# Nanobody variants against a Bdellovibrionales nitrite reductase

The target was a nitrite reductase from Bdellovibrionales, or possibly one domain of it: MSMIFEAQIAGRDEIRLEKDADGQFHLSGVGGPDLLQHLKSLREQLGQPIEQWTVPEGAGLADMLVREVILKAQGKWAFPFCESELCHCRGIPTAVVDSAVLTGAHDPRIVSEQTSASTACGTCRPDVEAIIKYRKGE

The starting nanobody, numbered sequentially along its chain: QVQLVESGGGLVQAGGSLRLSCAASGSISGALVLGWYRQAPGKQRELVAAIINGTELYYADSVKGRFTLSRDNAKNTVYLQMNSLKPEDTAVYYCNVFLDGGYWGQGTQVTVSS

Predicted starting complex, target first:
Amino acid sequence: MSMIFEAQIAGRDEIRLEKDADGQFHLSGVGGPDLLQHLKSLREQLGQPIEQWTVPEGAGLADMLVREVILKAQGKWAFPFCESELCHCRGIPTAVVDSAVLTGAHDPRIVSEQTSASTACGTCRPDVEAIIKYRKGE
Amino acid sequence: QVQLVESGGGLVQAGGSLRLSCAASGSISGALVLGWYRQAPGKQRELVAAIINGTELYYADSVKGRFTLSRDNAKNTVYLQMNSLKPEDTAVYYCNVFLDGGYWGQGTQVTVSS
Repeated sequence: MSMIFEAQIAGRDEIRLEKDADGQFHLSGVGGPDLLQHLKSLREQLGQPIEQWTVPEGAGLADMLVREVILKAQGKWAFPFCESELCHCRGIPTAVVDSAVLTGAHDPRIVSEQTSASTACGTCRPDVEAIIKYRKGE
Repeated sequence: QVQLVESGGGLVQAGGSLRLSCAASGSISGALVLGWYRQAPGKQRELVAAIINGTELYYADSVKGRFTLSRDNAKNTVYLQMNSLKPEDTAVYYCNVFLDGGYWGQGTQVTVSS
């Protein structure tokens, strides 16, 4: 059976890895120049075992999406917060916080200014910090 | 890089409707978040509604069933249709877009009288 691994911003940057029944990976994607450059690099690695693929270390949007899809395909994707609502005091969805991080909010104070997360009780601040570090590949 | 201008606020009686518009100076296609926040006097800003990753809709519990978020990519505009308005909806409403960075408008006042 084939397995599909995806990371995407719908209608903008989309990357898909499919592992077919023979264990071979097929790569597809659409996006801007940074993503396209990553796709070229990944295509050169498709013949190697997945564990040997280079995981991007940068903190740009394309780096984060490619890192996500590779880690998913390796079985190593472990996003540090699993609930849909990260900030219960302000009702801020985890996805809104993650979107701020993906667009460059790499300081928990900036995330709070942009999303209102952790501006009341502050109990979710360690989770915001964990998301930032995870997305940056730290 | 992207400027956001809200419009459509004003004074309305309880039970009434308003439609807020947020015009962007550039394309909003591919935005990670398109949304509206509001801030009432003496309160912190709260998320009202958002389109997340192009397709996922979020509404605060206080506005579900009354507010409808929509977009027009050809006009680079985000809309918030607000029906059955209540005095507690009184606030400055801010448009928010996460695209290649986070962008905010200057806000539009909505006042709902009883």

The structures, and every judgment of whether a mutation strengthened, weakened or preserved binding, were computed rather than measured.

## The loops facing target residues Q8 to R12

The first variant was N53L/D100L. The binder's N53, in CDR2, hydrogen-bonded to the backbone of target Q8 and A10, while its D100, in CDR3, only grazed target R12 and T103. Once both leucines were in the sequence, predicted affinity was lower, and the starting design remained the running best. The variant could not be placed reliably on the target. Leucine has no side-chain hydrogen-bonding groups, which may have mattered at position 53, although D100L could have contributed.

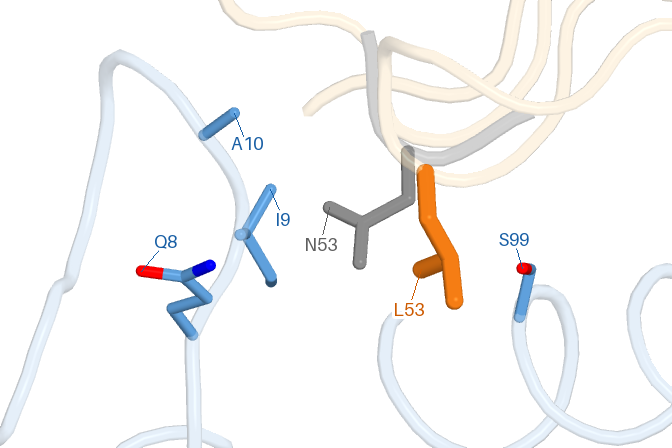
N53L beside target Q8, I9, A10 and S99, with the old side chain in gray, the new one in orange and target residues in blue. Only one of the repeated predictions is pictured each time, with dashes for its possible hydrogen bonds; the text follows the consensus of the predictions, so the two can differ.

Next came G30L/G54I. The backbone of G30, in CDR1, hydrogen-bonded to target R12, and G54, in CDR2, brushed target A10. This variant was expected to bind more weakly than the running best, and its position on the target was uncertain. Glycine permits backbone angles that other residues resist, so either mutation might have distorted its loop.

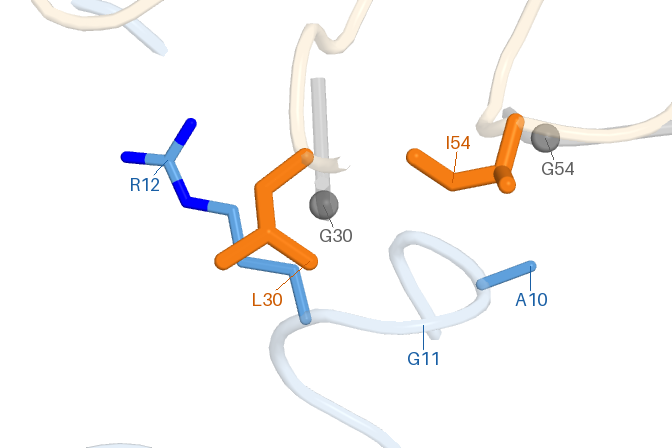
G30L and G54I near target A10, G11 and R12.

## CDR3 and the target's helical surface

In G54Y/T55V/F98L, the binder's G54 had hardly reached target A10, T55 had no lasting contact, and F98 in CDR3 had rested against target S99, A100, Q114 and T115. The mutations yielded a binder predicted to grip the target far more firmly, and it became the running best.

Y54 lay against target A10, V55 still made no steady contact, and L98 kept the phenylalanine's partners except T115. In the binder's framework, W104 gained a hydrogen bond to the backbone of target E113, R45 lost one there, and Q44 lost one to target T119. The smaller leucine may have let the surfaces settle together differently, but no single mutation could be credited.

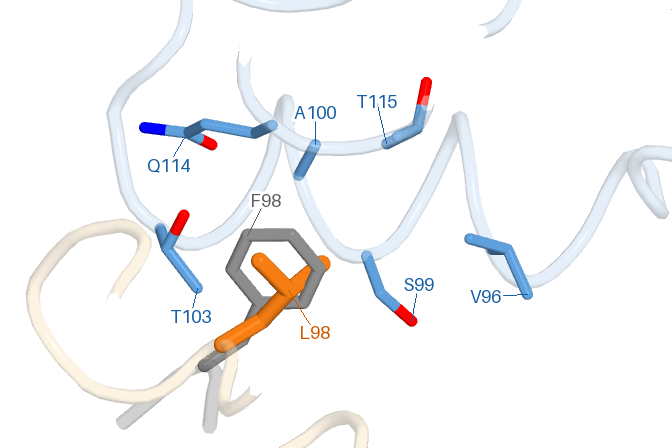
F98L among target V96, S99, A100, T103, Q114 and T115.

L32E/Y58W/N96D touched all three loops. The binder's L32 nestled among target I9, S99, L102 and T103. Its Y58 leaned on target P93 and hydrogen-bonded to the backbone of target G91, while its N96 skimmed target Q114. When these mutations were introduced, predicted binding declined sharply, and no dependable complex emerged. Burying glutamate in the largely nonpolar site of L32 was a plausible cause, since a charge must shed water to enter.

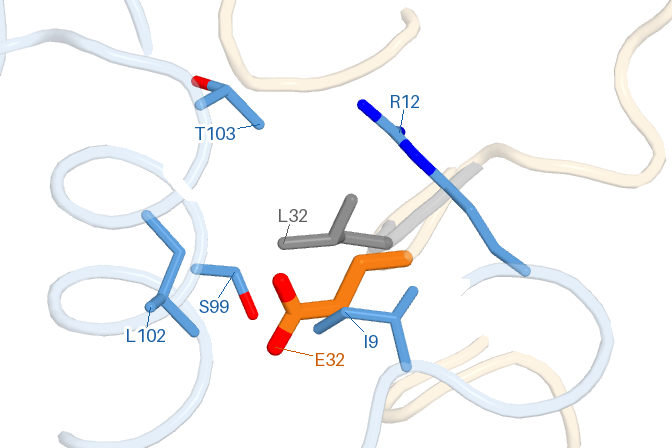
L32E, laid onto the earlier design's pose, with target I9, R12, S99, L102 and T103.

G30E/L98M/G102N replaced the glycine bonded to target R12, the leucine against target S99, A100 and Q114, and a CDR3 glycine at the edge of target Q114. After these mutations, the binder showed a large predicted loss in affinity and no well-defined binding position. Glutamate near an arginine might look attractive, but the existing bond came from the backbone, and an added side chain could have disturbed it.

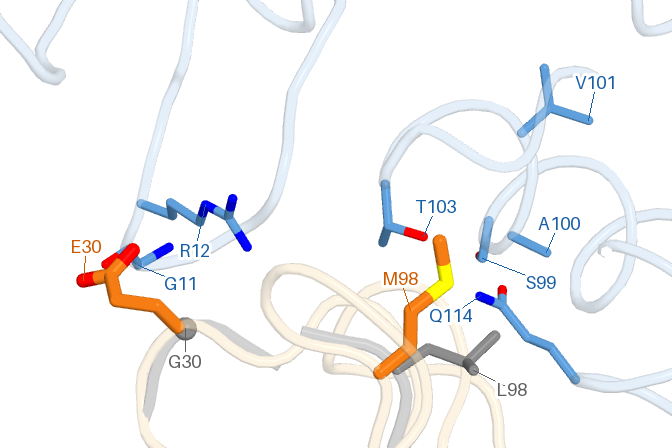
L98M and G30E, laid onto the earlier design's pose, near target R12, S99, A100 and Q114.

## CDR2 and CDR3 across the binding face

In Y54L/L99K/D100Q, the binder's Y54 had covered target A10, the backbone of L99 had bonded to target R12, and D100 had scarcely met target T103. With these mutations in place, computed affinity was lower. L54 and Q100 kept their predecessors' contacts, and I52 reached target P93. However, K99 lost the bond to target R12, and N53 lost its bond to target Q8. Repulsion between the lysine and that arginine may have contributed.

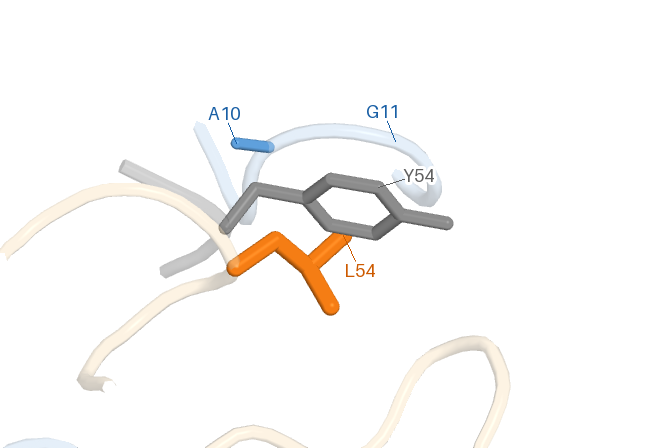
Y54L beside target A10 and G11.

Y58A/L98K removed the tyrosine at target G91 and P93 and the leucine at target S99, A100 and Q114. The variant was expected to bind much more weakly than the running best, and its placement was unresolved. Alanine probably left the proline uncovered, while lysine brought a charge into a site that had held nonpolar side chains. Either could have been costly.

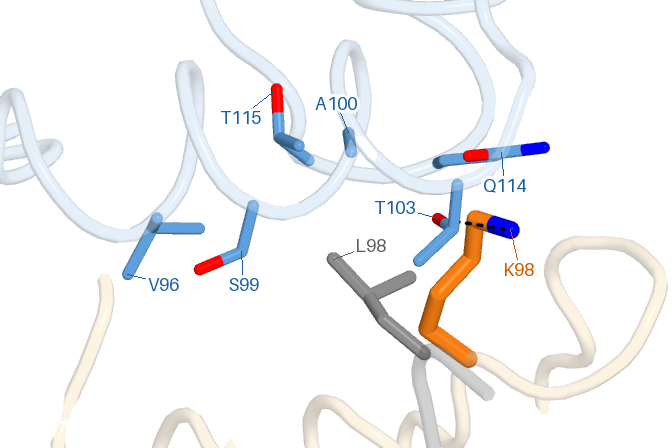
L98K among target V96, S99, A100, T103, Q114 and T115.

V33T/I52M/L99R altered the binder's V33, which touched target V96, its I52, which touched target A95 and V96, and its L99, bonded to target R12. This yielded a far looser predicted grip. T33 hydrogen-bonded to target S99 instead of contacting V96, and M52 traded target A95 for P93. R99 kept the backbone bond, but N53 lost its bond to target Q8. The new polar contact may have been poor compensation for a disturbed nonpolar fit and a positive charge near target R12.

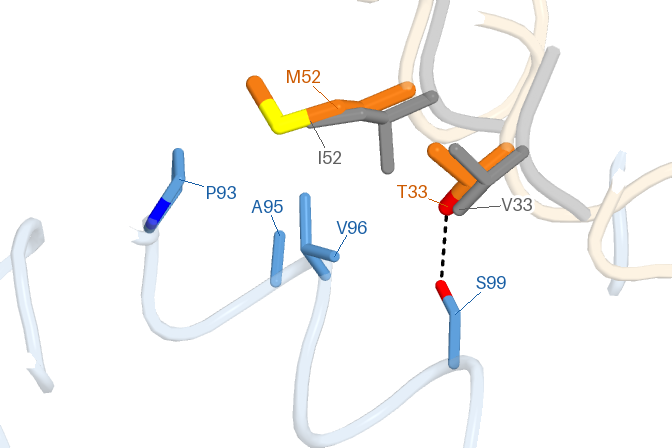
I52M and V33T near target P93, A95, V96 and S99.

G30D/N96D/L99K changed both binder residues whose backbones held target R12, along with the asparagine bordering target Q114. When it was introduced, modelled binding fell steeply, and the complex could not be modelled with confidence. Each of these positions had been mutated in an earlier weaker variant, always alongside others, so the cause remained ambiguous.

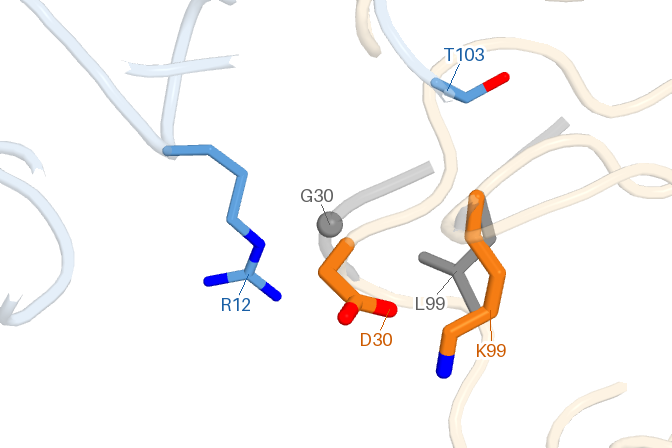
G30D and L99K near target R12 and T103.

## The contacts at target P93 and R12

The single mutation Y58H replaced the tyrosine that lay on target P93 and bonded to the backbone of target G91. Afterward, predicted affinity was about equal to that of the running best, which was retained. H58 kept the proline contact without the hydrogen bond. This suggested that the bond was dispensable, at least while a ring remained against the proline.

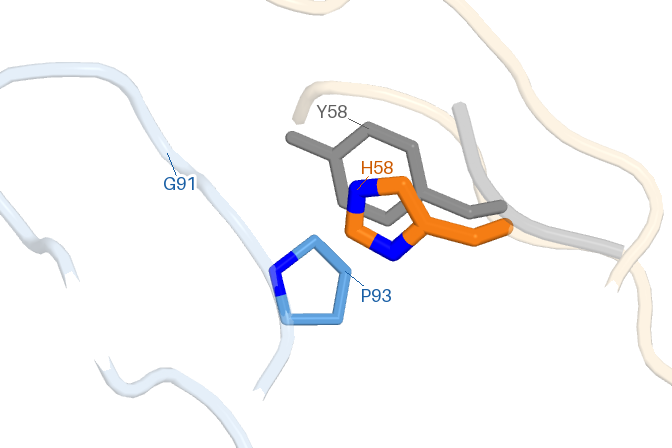
Y58H beside target G91 and P93.

L99F changed only the leucine whose backbone bonded to target R12. With phenylalanine in the sequence, computed affinity was essentially unchanged, and the mutation was not carried forward. F99 preserved the bond and added no contact, so the ring seemed tolerated without being useful.

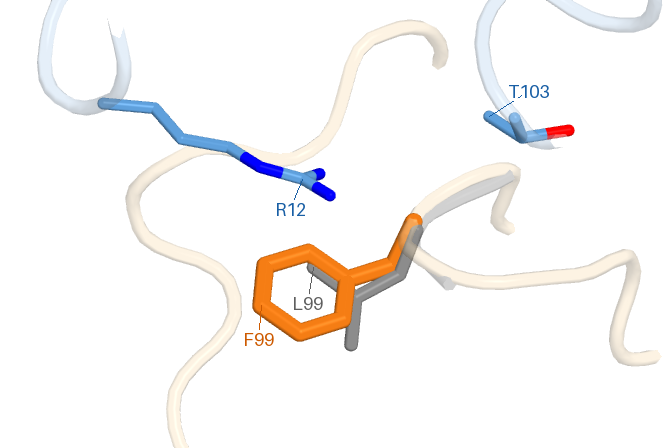
L99F near target R12 and T103.

Y58L/N96M/L99I replaced the binder's tyrosine at target G91 and P93, its asparagine near target Q114 and its leucine at target R12. The variant was expected to bind far more weakly. L58 retained only the proline contact, while M96 and I99 behaved like their predecessors. Framework Y37 reached target I92, and N53 lost its bond to target Q8. Since H58 had managed without the bond to target G91, these contacts did not readily explain so large a drop.

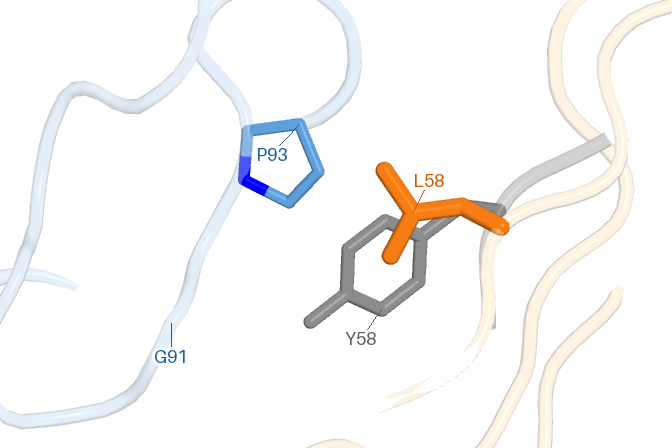
Y58L beside target G91 and P93.

Y54G/L99Y restored the original glycine in place of the tyrosine on target A10 and again changed the leucine bonded to target R12. The pair yielded a firmer predicted grip and became the running best. G54 made no steady contact, while Y99 kept the backbone bond and also lay against target R12. Tyrosine often pairs well with arginine, offering both a ring and a hydroxyl, and this may have helped, although Y54G was not tested separately. The contact with target A10 from position 54 appeared unnecessary.

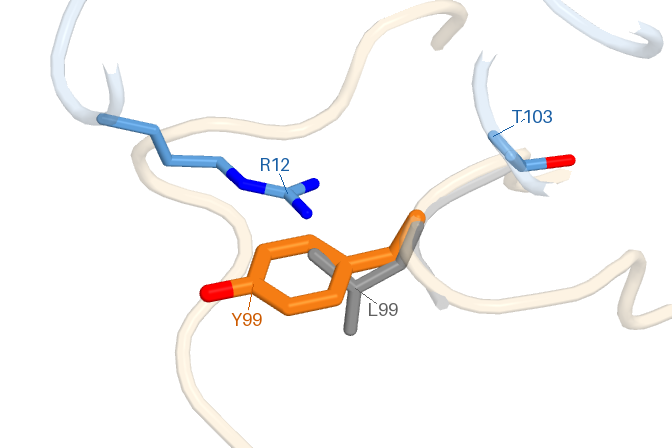
L99Y near target R12 and T103.

Y99E then replaced that tyrosine, which both touched and bonded to target R12. When it was introduced, predicted binding declined. E99 kept the backbone bond but lost the packing and formed no salt bridge, and the binder's V33 lost contact with target V96. Opposite charge alone apparently could not substitute for the tyrosine's fit.

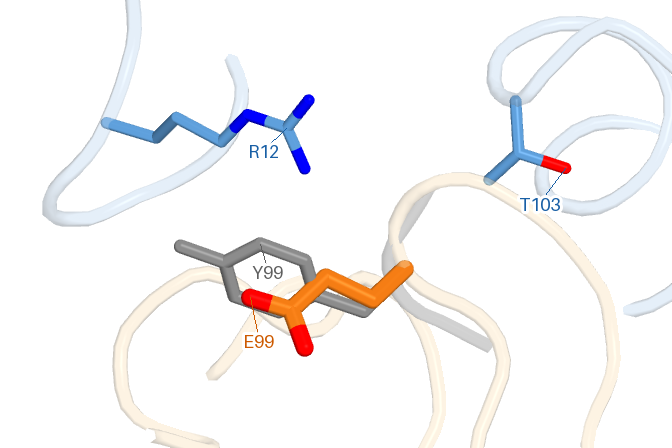
Y99E near target R12 and T103.

## CDR1 and CDR2 around target I9

N53R replaced the asparagine that had bonded to the target backbone at Q8 and A10. After this mutation, the binder showed a predicted gain in affinity and became the running best.

R53 lay along target I9, formed a salt bridge with target D98, hydrogen-bonded to target S99 and made a backbone-to-backbone bond with target A10. The binder's L32 also reached target R12, while its L98 lost target S99. Arginine's long stem and charged tip probably supplied both packing and polar contacts, where leucine could offer only packing. These apparently outweighed the nearby like charge of target R135.

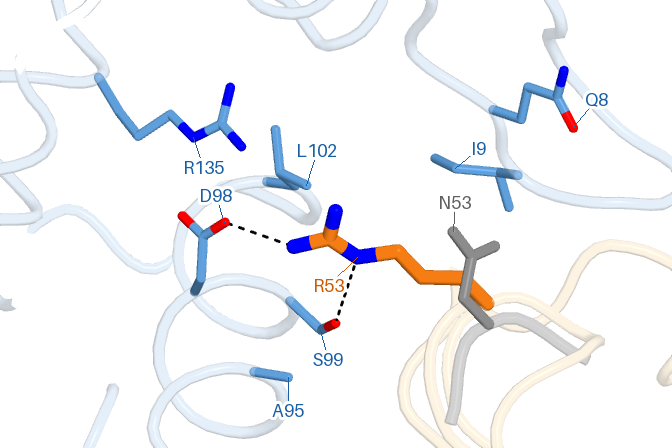
N53R among target Q8, I9, A95, D98, S99, L102 and R135.

G30N/Y58R/D100L changed the glycine bonded to target R12, the tyrosine at target G91 and P93, and the aspartate on the fringe of target T103. Once these were in the sequence, predicted affinity was much lower. R58 kept target P93 and formed a salt bridge with target E85, and the framework gained contacts with target R90 and I92. However, N30 and Y99 both lacked the backbone bonds to target R12, though N30 still touched it and L100 grazed it. Losing that double hold may have outweighed the additions.

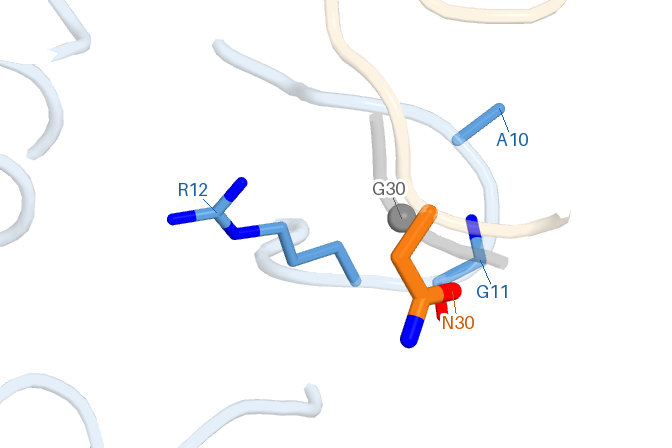
G30N near target A10, G11 and R12.

In A31Y/L32R/I52Y, the binder's A31 had lightly touched target I9, L32 had sat among target I9, R12, S99, L102 and T103, and I52 had covered target A95 and V96. The variant was expected to bind far more weakly, and no credible binding arrangement was found. All three replacements were larger, so crowding was plausible, as was the cost of burying a charge at position 32.

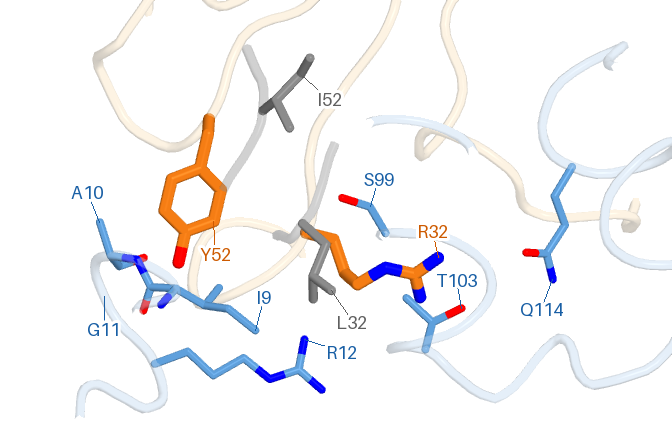
L32R and I52Y, laid onto the earlier design's pose, near target I9, R12, S99 and T103.

## What the target asked of a binder

The best design overall carried N53R/T55V/F98L/L99Y. It had a confidently modelled interface and was predicted to bind far more tightly than the starting nanobody.

Its sequence was: QVQLVESGGGLVQAGGSLRLSCAASGSISGALVLGWYRQAPGKQRELVAAIIRGVELYYADSVKGRFTLSRDNAKNTVYLQMNSLKPEDTAVYYCNVLYDGGYWGQGTQVTVSS

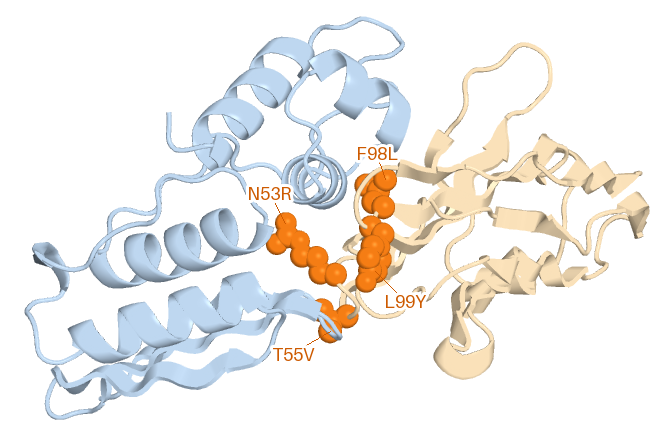
The whole final complex, with the target in pale blue, the binder in pale orange and side chains that differ from the start as orange spheres.

The predictions favored holding target R12 through the backbones of binder positions 30 and 99, with glycine at 30 and tyrosine at 99. They favored arginine at 53, reaching target D98 and S99, and a ring at 58 over target P93, with histidine serving about as well as tyrosine. Nonpolar side chains carried the helical surface: the binder's L32 at target L102 and T103, V33 and I52 at target V96, and L98 at target A100 and Q114. The binder's N96 and framework Y37 and W104 bonded to the target backbone from E113 to T115, although the framework was never varied.

The predictions argued against replacing G30, putting charges at 32, 98 or 99, and removing the ring at 58. Of these warnings, only glutamate at 99 was tested alone, so the rest were less certain. A new hydrogen bond or salt bridge was no guarantee of a predicted gain, especially when the hold on target R12 or the nonpolar fit was disturbed.